# Designing a nanobody against lysozyme

The target is lysozyme from Amphimedon queenslandica: MAKRMLPLLALSLPLLLLQPSEAAVTGECNSYEREKVNEGYYECLHTDPRTGLSYLGVGFNLYGYEADTQLGKVGANYINIMNGTECLNDTQIKELFKLSMADALECASNFLYKSWSPLTLNAKSAIIDMAFDYHYIGCYPVFPSRGLQDFVNLRSALSEKPPNYNKAGSILKDSTWCGQEPKRCQEAIDCITIKEQTMIN

The starting nanobody, numbered sequentially along its chain, is: EVQLVESGGGLVQTGDSLRLSCAASGSISSRYAMAWFRQAPGKQRELVARVVRFDITNYADFAKVRFTISRDTAKQTVYLQMSSLRPEDTAVYYCAVIYGKGSYWGQGTQVTVSS

Co-folded model of the target and the binder:
């Protein structure tokens, strides 16, 4: 087992059988359509000349340890993508998104561990979106940031019994992330708290 | 922590060449990009060139012919060879390491090209 636990891989038989399929934990904050708005949609490598940051597909993390392997899984060549001689088609982008979202789910569930299961679907979707936002948060430790793991007060609020969604929303509101991406952050706050406040029509 | 130290800037004449160097302290993953940016007075900062994993390079249009970026991975050093310099190349040149969540920046080195 490398650095990640795959929900589809077999676990030790005496403790657990195979986990239920986790192919789709999708709420309002991590859907493909929402993430296209958040991250853009790029068939070819796009590099912002002001920041030097590059974008591909829908939120694909070109800086991750497995970026070249992940592109290979959808039939793309990392070198050709990065030098501009290859682009992705819509099918490749959708498959790459599923891989990226599976990684974000693993990250989000590991962040909360035993406190993950009781969360509402939309609260889960917000945490997954935070893990998916690799430019500002992300999953993997990238020195000096530990990404989602740096949100220790958020973990504490969501680990209360029952989870303290209003406190979690206030913590996000005060975060640096909310200053950097105010619209995306507010949408995550809404997902964390909406079920309790706006479930009527 | 990553710190960047630029060198090689200065005052030169039109047509001259200049080589900028930037050494990074601390550990840099091979998946980070290293780049040169520049900012002329009153202008926005702009990418000049970058080198990414597997020594793939990208250049701004103004740099494609006259500038060459290269990297010595063992020394964690990136270079910018600038040739046929023109007065419009006058700017502060910044070294950067780009790691996806943000970047580390040097303090910059002034390049001034007199006519």
């Amino acid at each position: 087992m490398a650095k990640r636990m795959l929900p589809l891989l077999a676990l030790s038989l005496p403790l657990l059988l195979l986990q239920p399929s986790e192919a789709a934990v999708t709420g309002e904050c991590n859907s493909y359509e929402r993430e296209k708005v958040n991250e853009g949609y790029y068939e070819c490598l796009h590099t912002d000349p002001r920041t030097g940051l590059s974008y591909l597909g829908v939120g694909f993390n070109l800086y991750g340890y497995e970026a070249d392997t992940q592109l290979g899984k959808v039939g793309a060549n990392y070198i050709n993508i990065m030098n501009g001689t290859e682009c992705l088609n819509d099918t490749q982008i959708k498959e790459l998104f599923k891989l990226s979202m599976a990684d974000a789910l693993e990250c989000a569930s590991n962040f909360l561990y035993k406190s993950w299961s009781p969360l509402t679907l939309n609260a889960k979707s917000a945490i997954i979106d935070m893990a998916f936002d690799y430019h500002y948060i992300g999953c993997y430790p990238v020195f000096p940031s530990r990404g989602l793991q740096d949100f220790v007060n958020l973990r504490s609020a969501l680990s209360e019994k029952p989870p303290n969604y209003n406190k979690a929303g206030s913590i996000l509101k005060d975060s640096t992330w909310c200053g950097q991406e105010p619209k995306r952050c507010q949408e995550a706050i809404d997902c964390i708290t909406i079920k309790e406040q706006t479930m009527i029509n | 922590e990553v710190q960047l130290v630029e060198s090689g800037g200065g005052l030169v004449q039109t047509g001259d060449s200049l080589r900028l160097s930037c050494a990074a302290s601390g550990s840099i993953s091979s998946r980070y990009a290293m780049a040169w940016f520049r900012q002329a007075p009153g202008k926005q900062r702009e990418l000049v060139a970058r080198v990414v994993r597997f020594d793939i390079t990208n250049y701004a249009d103004f740099a494609k012919v006259r500038f060459t970026i290269s990297r010595d991975t063992a020394k964690q050093t990136v270079y910018l060879q600038m040739s046929s310099l023109r007065p419009e190349d006058t700017a502060v040149y910044y070294c950067a390491v780009i790691y996806g969540k943000g970047s580390y920046w040097g303090q910059g080195t002034q390049v001034t090209v007199s006519s």

All structures and binding outcomes here are computed predictions, not measurements.

## Round 1: V52F, I56V, K101R, S103T

Binder V52 and I56 (CDR2) and K101 and S103 (CDR3) have no lasting contact with the target. What's the binding verdict on these mutations?

Result: Favorable, with stronger predicted binding, so they carry forward. The pose shifts, placing F52 against target Y63 and M82, and V56 against target I79, M82 and N83. R101 touches target H135 and V142 and hydrogen-bonds to S145 and the I137 and Y140 backbones, while T103 bonds to the target's T51 backbone. Both packing and hydrogen bonding probably help, though no single mutation can take the credit.

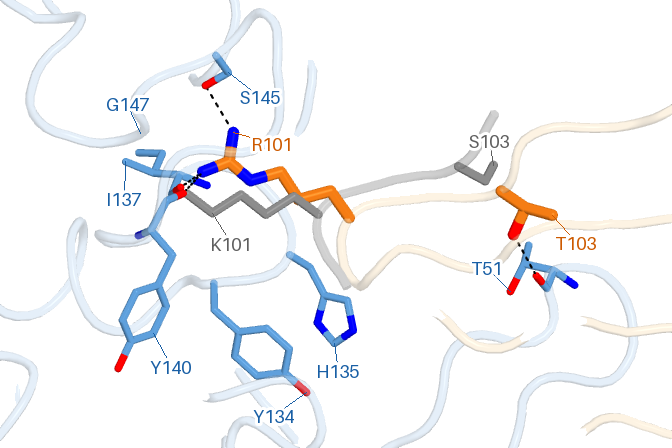
K101R and S103T near target T51, H135, I137 and Y140, with old side chains gray, new ones orange and target residues blue. Each close-up shows one of several predicted models, with close polar atoms joined by dashes; a bond that most other predictions lack is treated as absent in the text.

## Round 2: T103D

Binder T103 hydrogen-bonds to the target's T51 backbone. How does a negatively charged side chain here change binding?

Result: It leaves predicted binding about as is, and T103 stays. In a different pose, the new side chain touches target L53 and hydrogen-bonds to H135, perhaps an even trade.

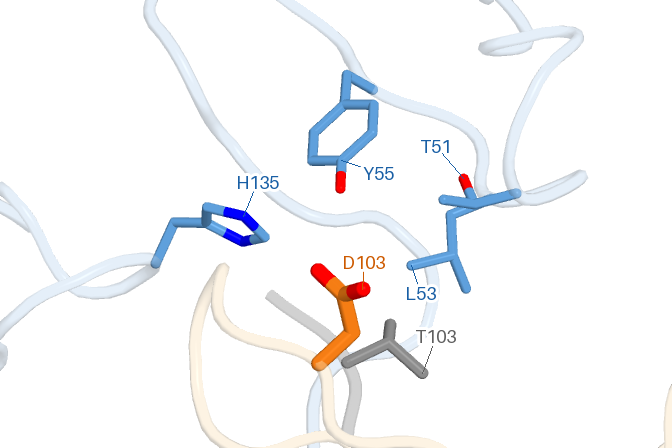
T103D near target T51, L53 and H135, with the old binder laid onto the new pose.

## Round 3: V56M, I98V, G100L

Binder V56 rests on target I79, M82 and N83. In CDR3, I98 touches target G52, and the G100 backbone bonds to target H135. Is this variant better, worse or the same as the best design so far?

Result: Far worse in the prediction, and it is dropped. No reliable pose emerges, so contacts cannot explain the loss.

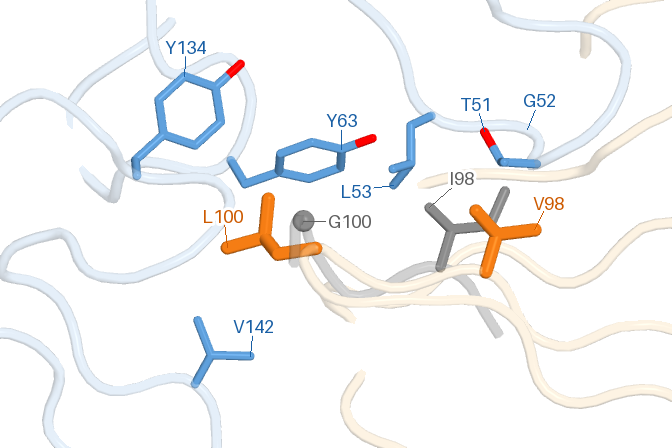
G100L and I98V near target G52, Y63, Y134 and V142.

## Round 4: G102L

Binder G102, in CDR3, only grazes target L53. Does G102L make a better, worse or equivalent binder?

Result: A worse binder, as modelled, so G102 stays. L102 reaches target V142, and binder Y99 gains contact with target Y63. However, R101 loses target V142 and its bonds to the I137 and Y140 backbones, suggesting that the added bulk displaces it.

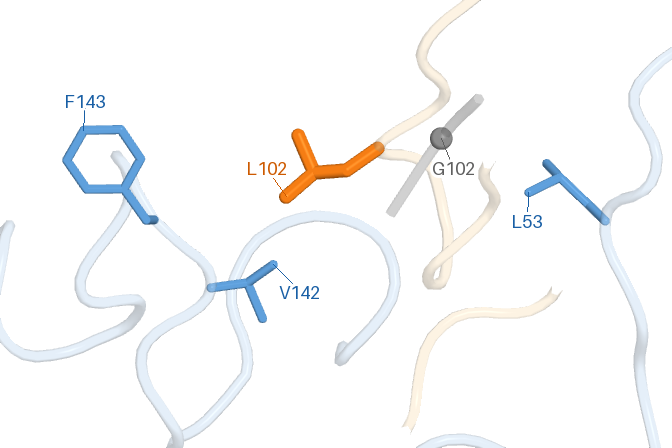
G102L near target L53, V142 and F143.

## Round 5: R31H

Binder R31, in CDR1, lies against target G64 and Y65. Should you expect R31H to boost binding?

Result: No, expect little change, and the mutation is not kept. H31 still touches target Y65, while binder Q44 loses target R50. The long, charged side chain appears dispensable at position 31.

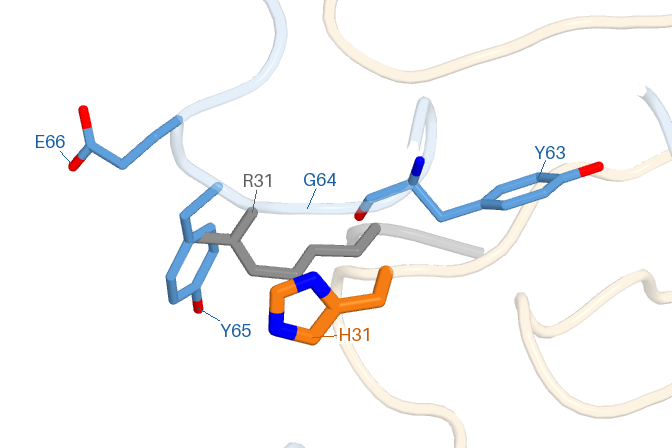
R31H near target G64 and Y65.

## Round 6: F54L, T57Y, Y99F, G100E

In CDR2, F54 meets target D68 and Y78, and T57 brushes target N83. In CDR3, Y99 touches target V142, and the G100 backbone bonds to target H135. Tighter or looser binding after these mutations?

Result: Neither, really, by prediction, and none is kept. The pose differs, leaving L54 and Y57 without stable partners. F99 touches target Y140 and bonds through its backbone to target N61. E100 meets target G64 and bonds to the Y65 and E66 backbones, but sits near the like charge of target D103. Gains and losses may cancel.

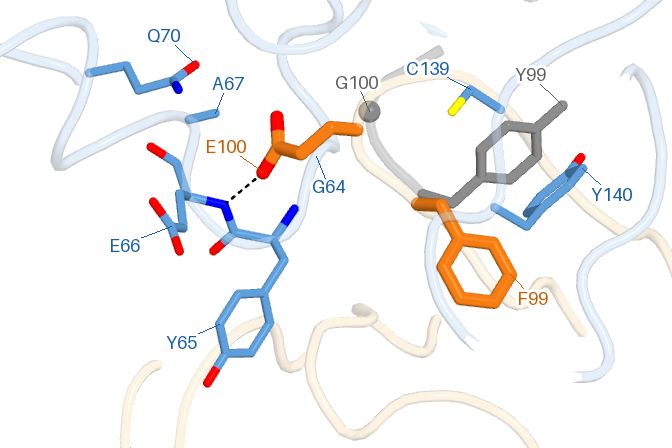
G100E and Y99F near target Y65, E66 and Y140, with the old binder laid onto the new pose.

## Round 7: R31P, Y99K, G100I

Binder R31 contacts target G64 and Y65, Y99 meets target V142, and G100 makes its backbone bond to target H135. What's the binding verdict on replacing them?

Result: Favorable, with stronger computed binding, making this the best design so far. P31 has no stable partner and K99 only skims target L53, but I100 nestles against target Y63, Y134 and V142. R101 gains a bond to the target's Y134 backbone, while binder F37 and Q44 lose contacts. Filling a hydrophobic patch plausibly outweighs the losses, although G100I is not tested alone.

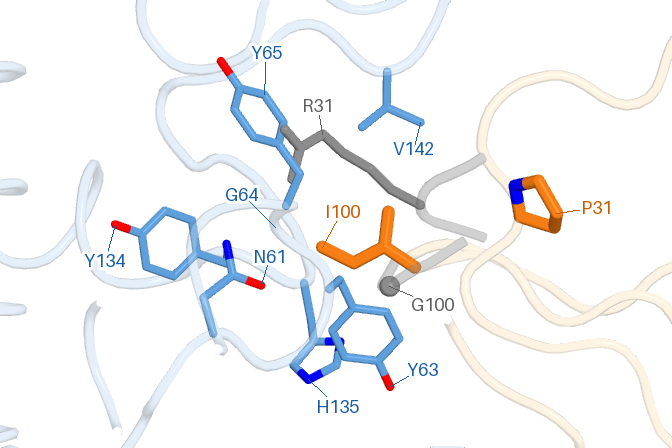
G100I and R31P near target Y63, Y65, Y134 and V142.

## Round 8: Y32N, R50Y, F54I, V56A

Binder Y32 (CDR1) hydrogen-bonds to target S54 and touches L62, Y63 and M82. Binder R50 (CDR2) bonds to target T47, S54 and the G52 backbone. F54 meets target D68 and Y78, and V56 meets target I79, M82 and N83. How do these mutations change binding?

Result: They sharply erode predicted binding and are discarded. In a different pose, N32 bonds to the target's M82 backbone, Y50 meets target Y78, I54 meets target L53, Y63 and P144, and A56 meets target Y63. Shrinking several packing side chains may undermine the earlier fit.

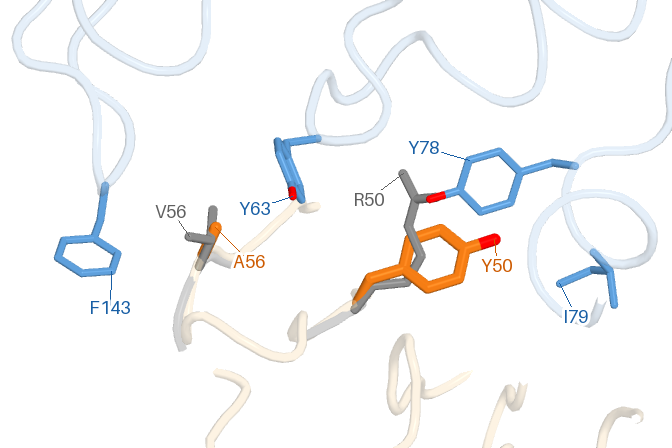
R50Y and V56A near target Y63, Y78 and I79, with the old binder laid onto the new pose.

## Round 9: R53Y

Binder R53, in CDR2, forms a salt bridge with target D68, lies against Y65 and bonds to its backbone. Is R53Y better, worse or the same as the best design so far?

Result: Far worse for predicted binding, so R53 stays. Y53 makes only glancing contact with target Y78. A neutral ring cannot replace the salt bridge, and losing that along with the Y65 contacts likely explains the drop.

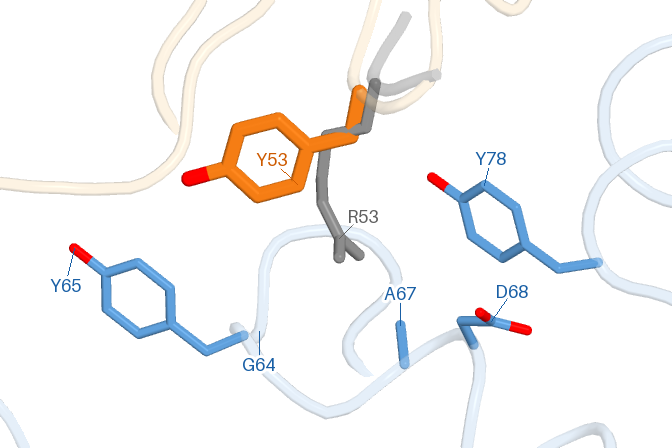
R53Y near target Y65, D68 and Y78.

## Round 10: T57Y

Binder T57 lightly brushes target M82 and N83. Evaluate T57Y on its own: better binder, worse binder or equivalent?

Result: A worse binder by prediction, so T57 remains. Y57 finds no lasting partner, V56 loses target N83, and I100 loses target V142. The large ring may disturb the fit while adding nothing.

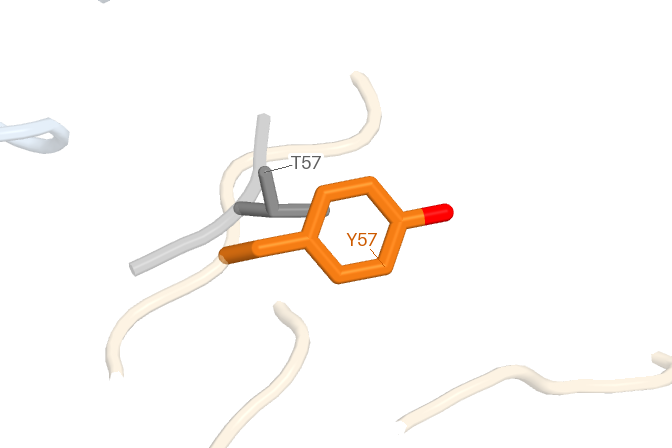
T57Y, with no target residue close enough to be drawn.

## Round 11: Y32R, V56I, N58S, I98L

Binder Y32 contacts target S54, L62, Y63 and M82, and V56 sits on target I79, M82 and N83. N58 (CDR2) bonds to the target's M82 backbone, and I98 touches target G52. Should you expect these mutations to boost binding?

Result: No, expect a steep decline, and none carries forward. The binder cannot be placed with confidence, leaving the cause unresolved.

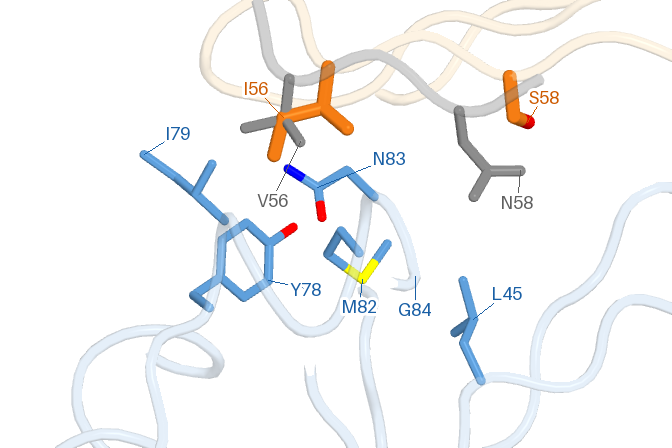
V56I and N58S near target I79, M82 and N83.

## Round 12: Y32S, F52V, I100G, R101K

Binder Y32 contacts target S54, L62, Y63 and M82, F52 touches target M82, and I100 meets target Y63, Y134 and V142. R101 bonds to the target backbone at Y134, H135 and I137. Tighter or looser binding with smaller side chains?

Result: Much looser, as computed, and the variant is dropped. V52 still touches target M82, and K101 keeps bonds to target Y134 and I137. S32, however, loses contact, and G100 scarcely reaches target Y63. Reduced packing is a plausible cause, but the mutations cannot be judged separately.

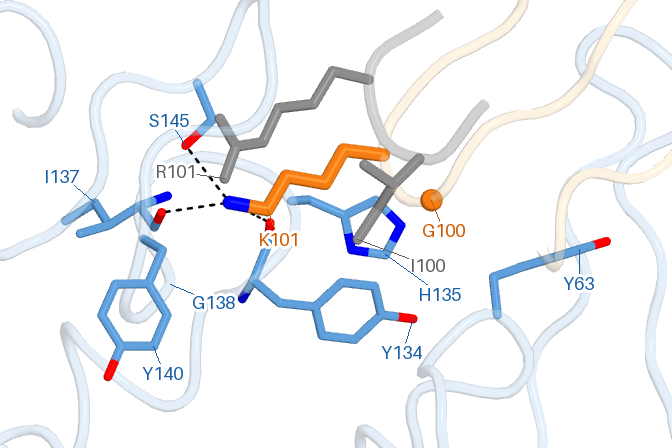
R101K and I100G near target Y63, Y134, H135 and I137.

## Round 13: R50T

Binder R50 lies against target T47 and hydrogen-bonds to T47, S54 and the G52 backbone. What's the binding verdict on R50T?

Result: Favorable, with stronger modelled binding, and T50 carries forward. It holds no stable contact itself, but binder F37 now meets target G52, binder L47 meets target T47, and F52 meets target L45. The shorter side chain probably lets its neighbors settle closer, which can be worth more than hydrogen bonds.

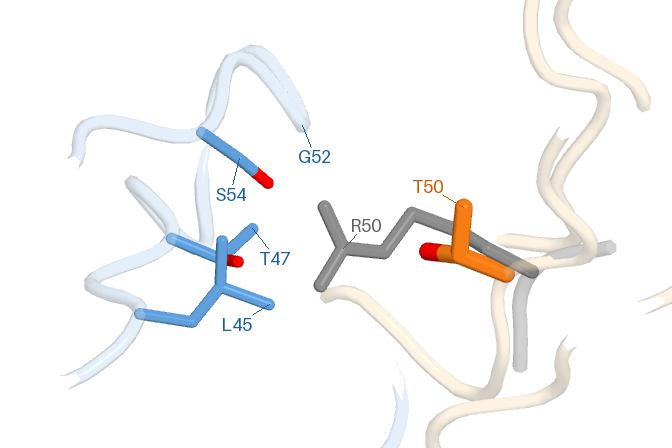
R50T near target L45, T47, G52 and S54.

## Round 14: D55N

Binder D55, in CDR2, has no persistent target contact. How does removing its charge change binding?

Result: Predicted binding is essentially unchanged, and D55 stays. N55 also finds no partner, so this charge seems to matter little.

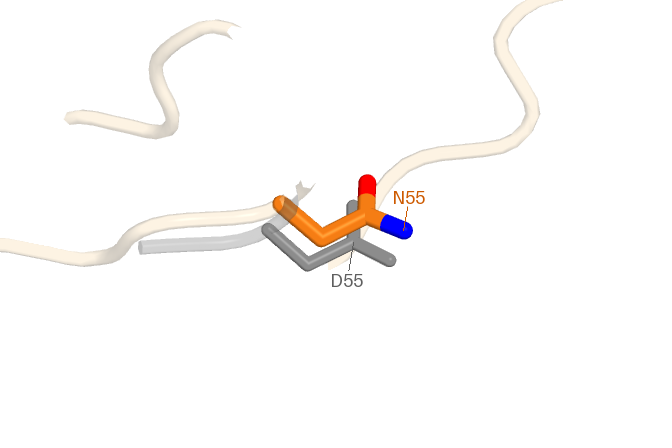
D55N, with no target residue near enough to show.

## Round 15: S29H, F52L, R101L

The backbone of binder S29 (CDR1) bonds to target Y65, and F52 rests on target L45 and M82. R101 touches target H135, I137 and V142 and bonds to S145 and the Y134 and I137 backbones. Is this variant better, worse or the same as the best design so far?

Result: Far worse in the prediction, and it is set aside. No dependable pose is found. The L101 side chain cannot form hydrogen bonds, which may contribute, but the other mutations could too.

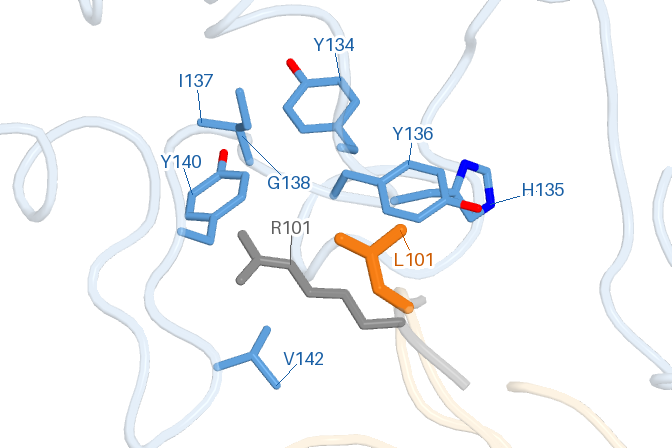
R101L near target Y134, H135, I137 and V142, with the variant laid onto the earlier design's pose.

## Round 16: Y32D

In the best design so far, binder Y32 no longer holds a consistent target contact. Evaluate Y32D: better binder, worse binder or equivalent?

Result: A better binder, as predicted, and it is kept. D32 also lacks a stable partner, while P31 gains contact with target G64. Removing the ring may let CDR1 settle, though the contacts explain little.

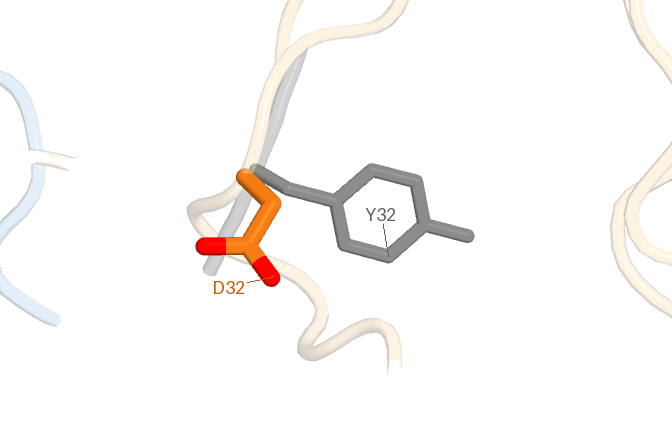
Y32D, with no target residue close enough to be drawn.

## The final design and what the predictions favor

The overall best design carries R31P, Y32D, R50T, V52F, I56V, Y99K, G100I, K101R and S103T: EVQLVESGGGLVQTGDSLRLSCAASGSISSPDAMAWFRQAPGKQRELVATVFRFDVTNYADFAKVRFTISRDTAKQTVYLQMSSLRPEDTAVYYCAVIKIRGTYWGQGTQVTVSS

It is predicted to bind far better than the start, and its interface is modelled with confidence.

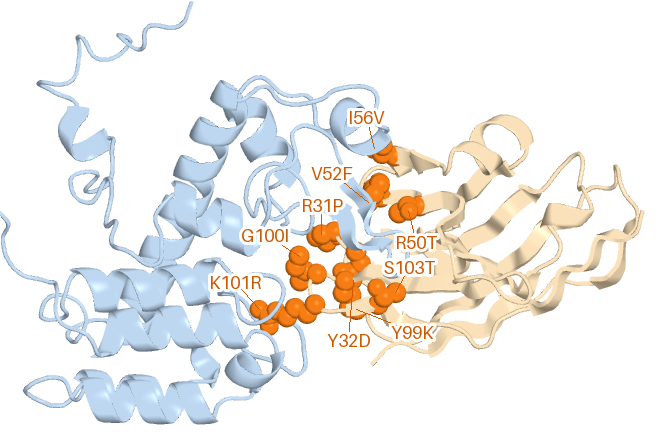
The final complex, with the target pale blue, the binder pale orange and side chains that differ from the start as orange spheres.

The predictions favor two positively charged anchors. Binder R53 pairs with target D68 and bonds to the Y65 backbone. Binder R101 bonds to target S145 and the Y134, I137 and Y140 backbones, though it is never tested alone.

They also favor hydrophobic packing: binder F52 and V56 around target M82, F54 against target Y78, and P31, I98 and I100 around target Y63. Framework residues F37 and L47 cover the target stretch from T47 to G52. Small polar side chains at binder N58 and T103 add bonds to the target backbone at M82 and T51, respectively.

In the later designs, the predictions prefer T over R at binder position 50 and D over Y at 32, although neither new residue holds a steady contact. They disfavor Y at 53, added bulk such as Y at 57 or L at 102, and shrinking several packing side chains at once.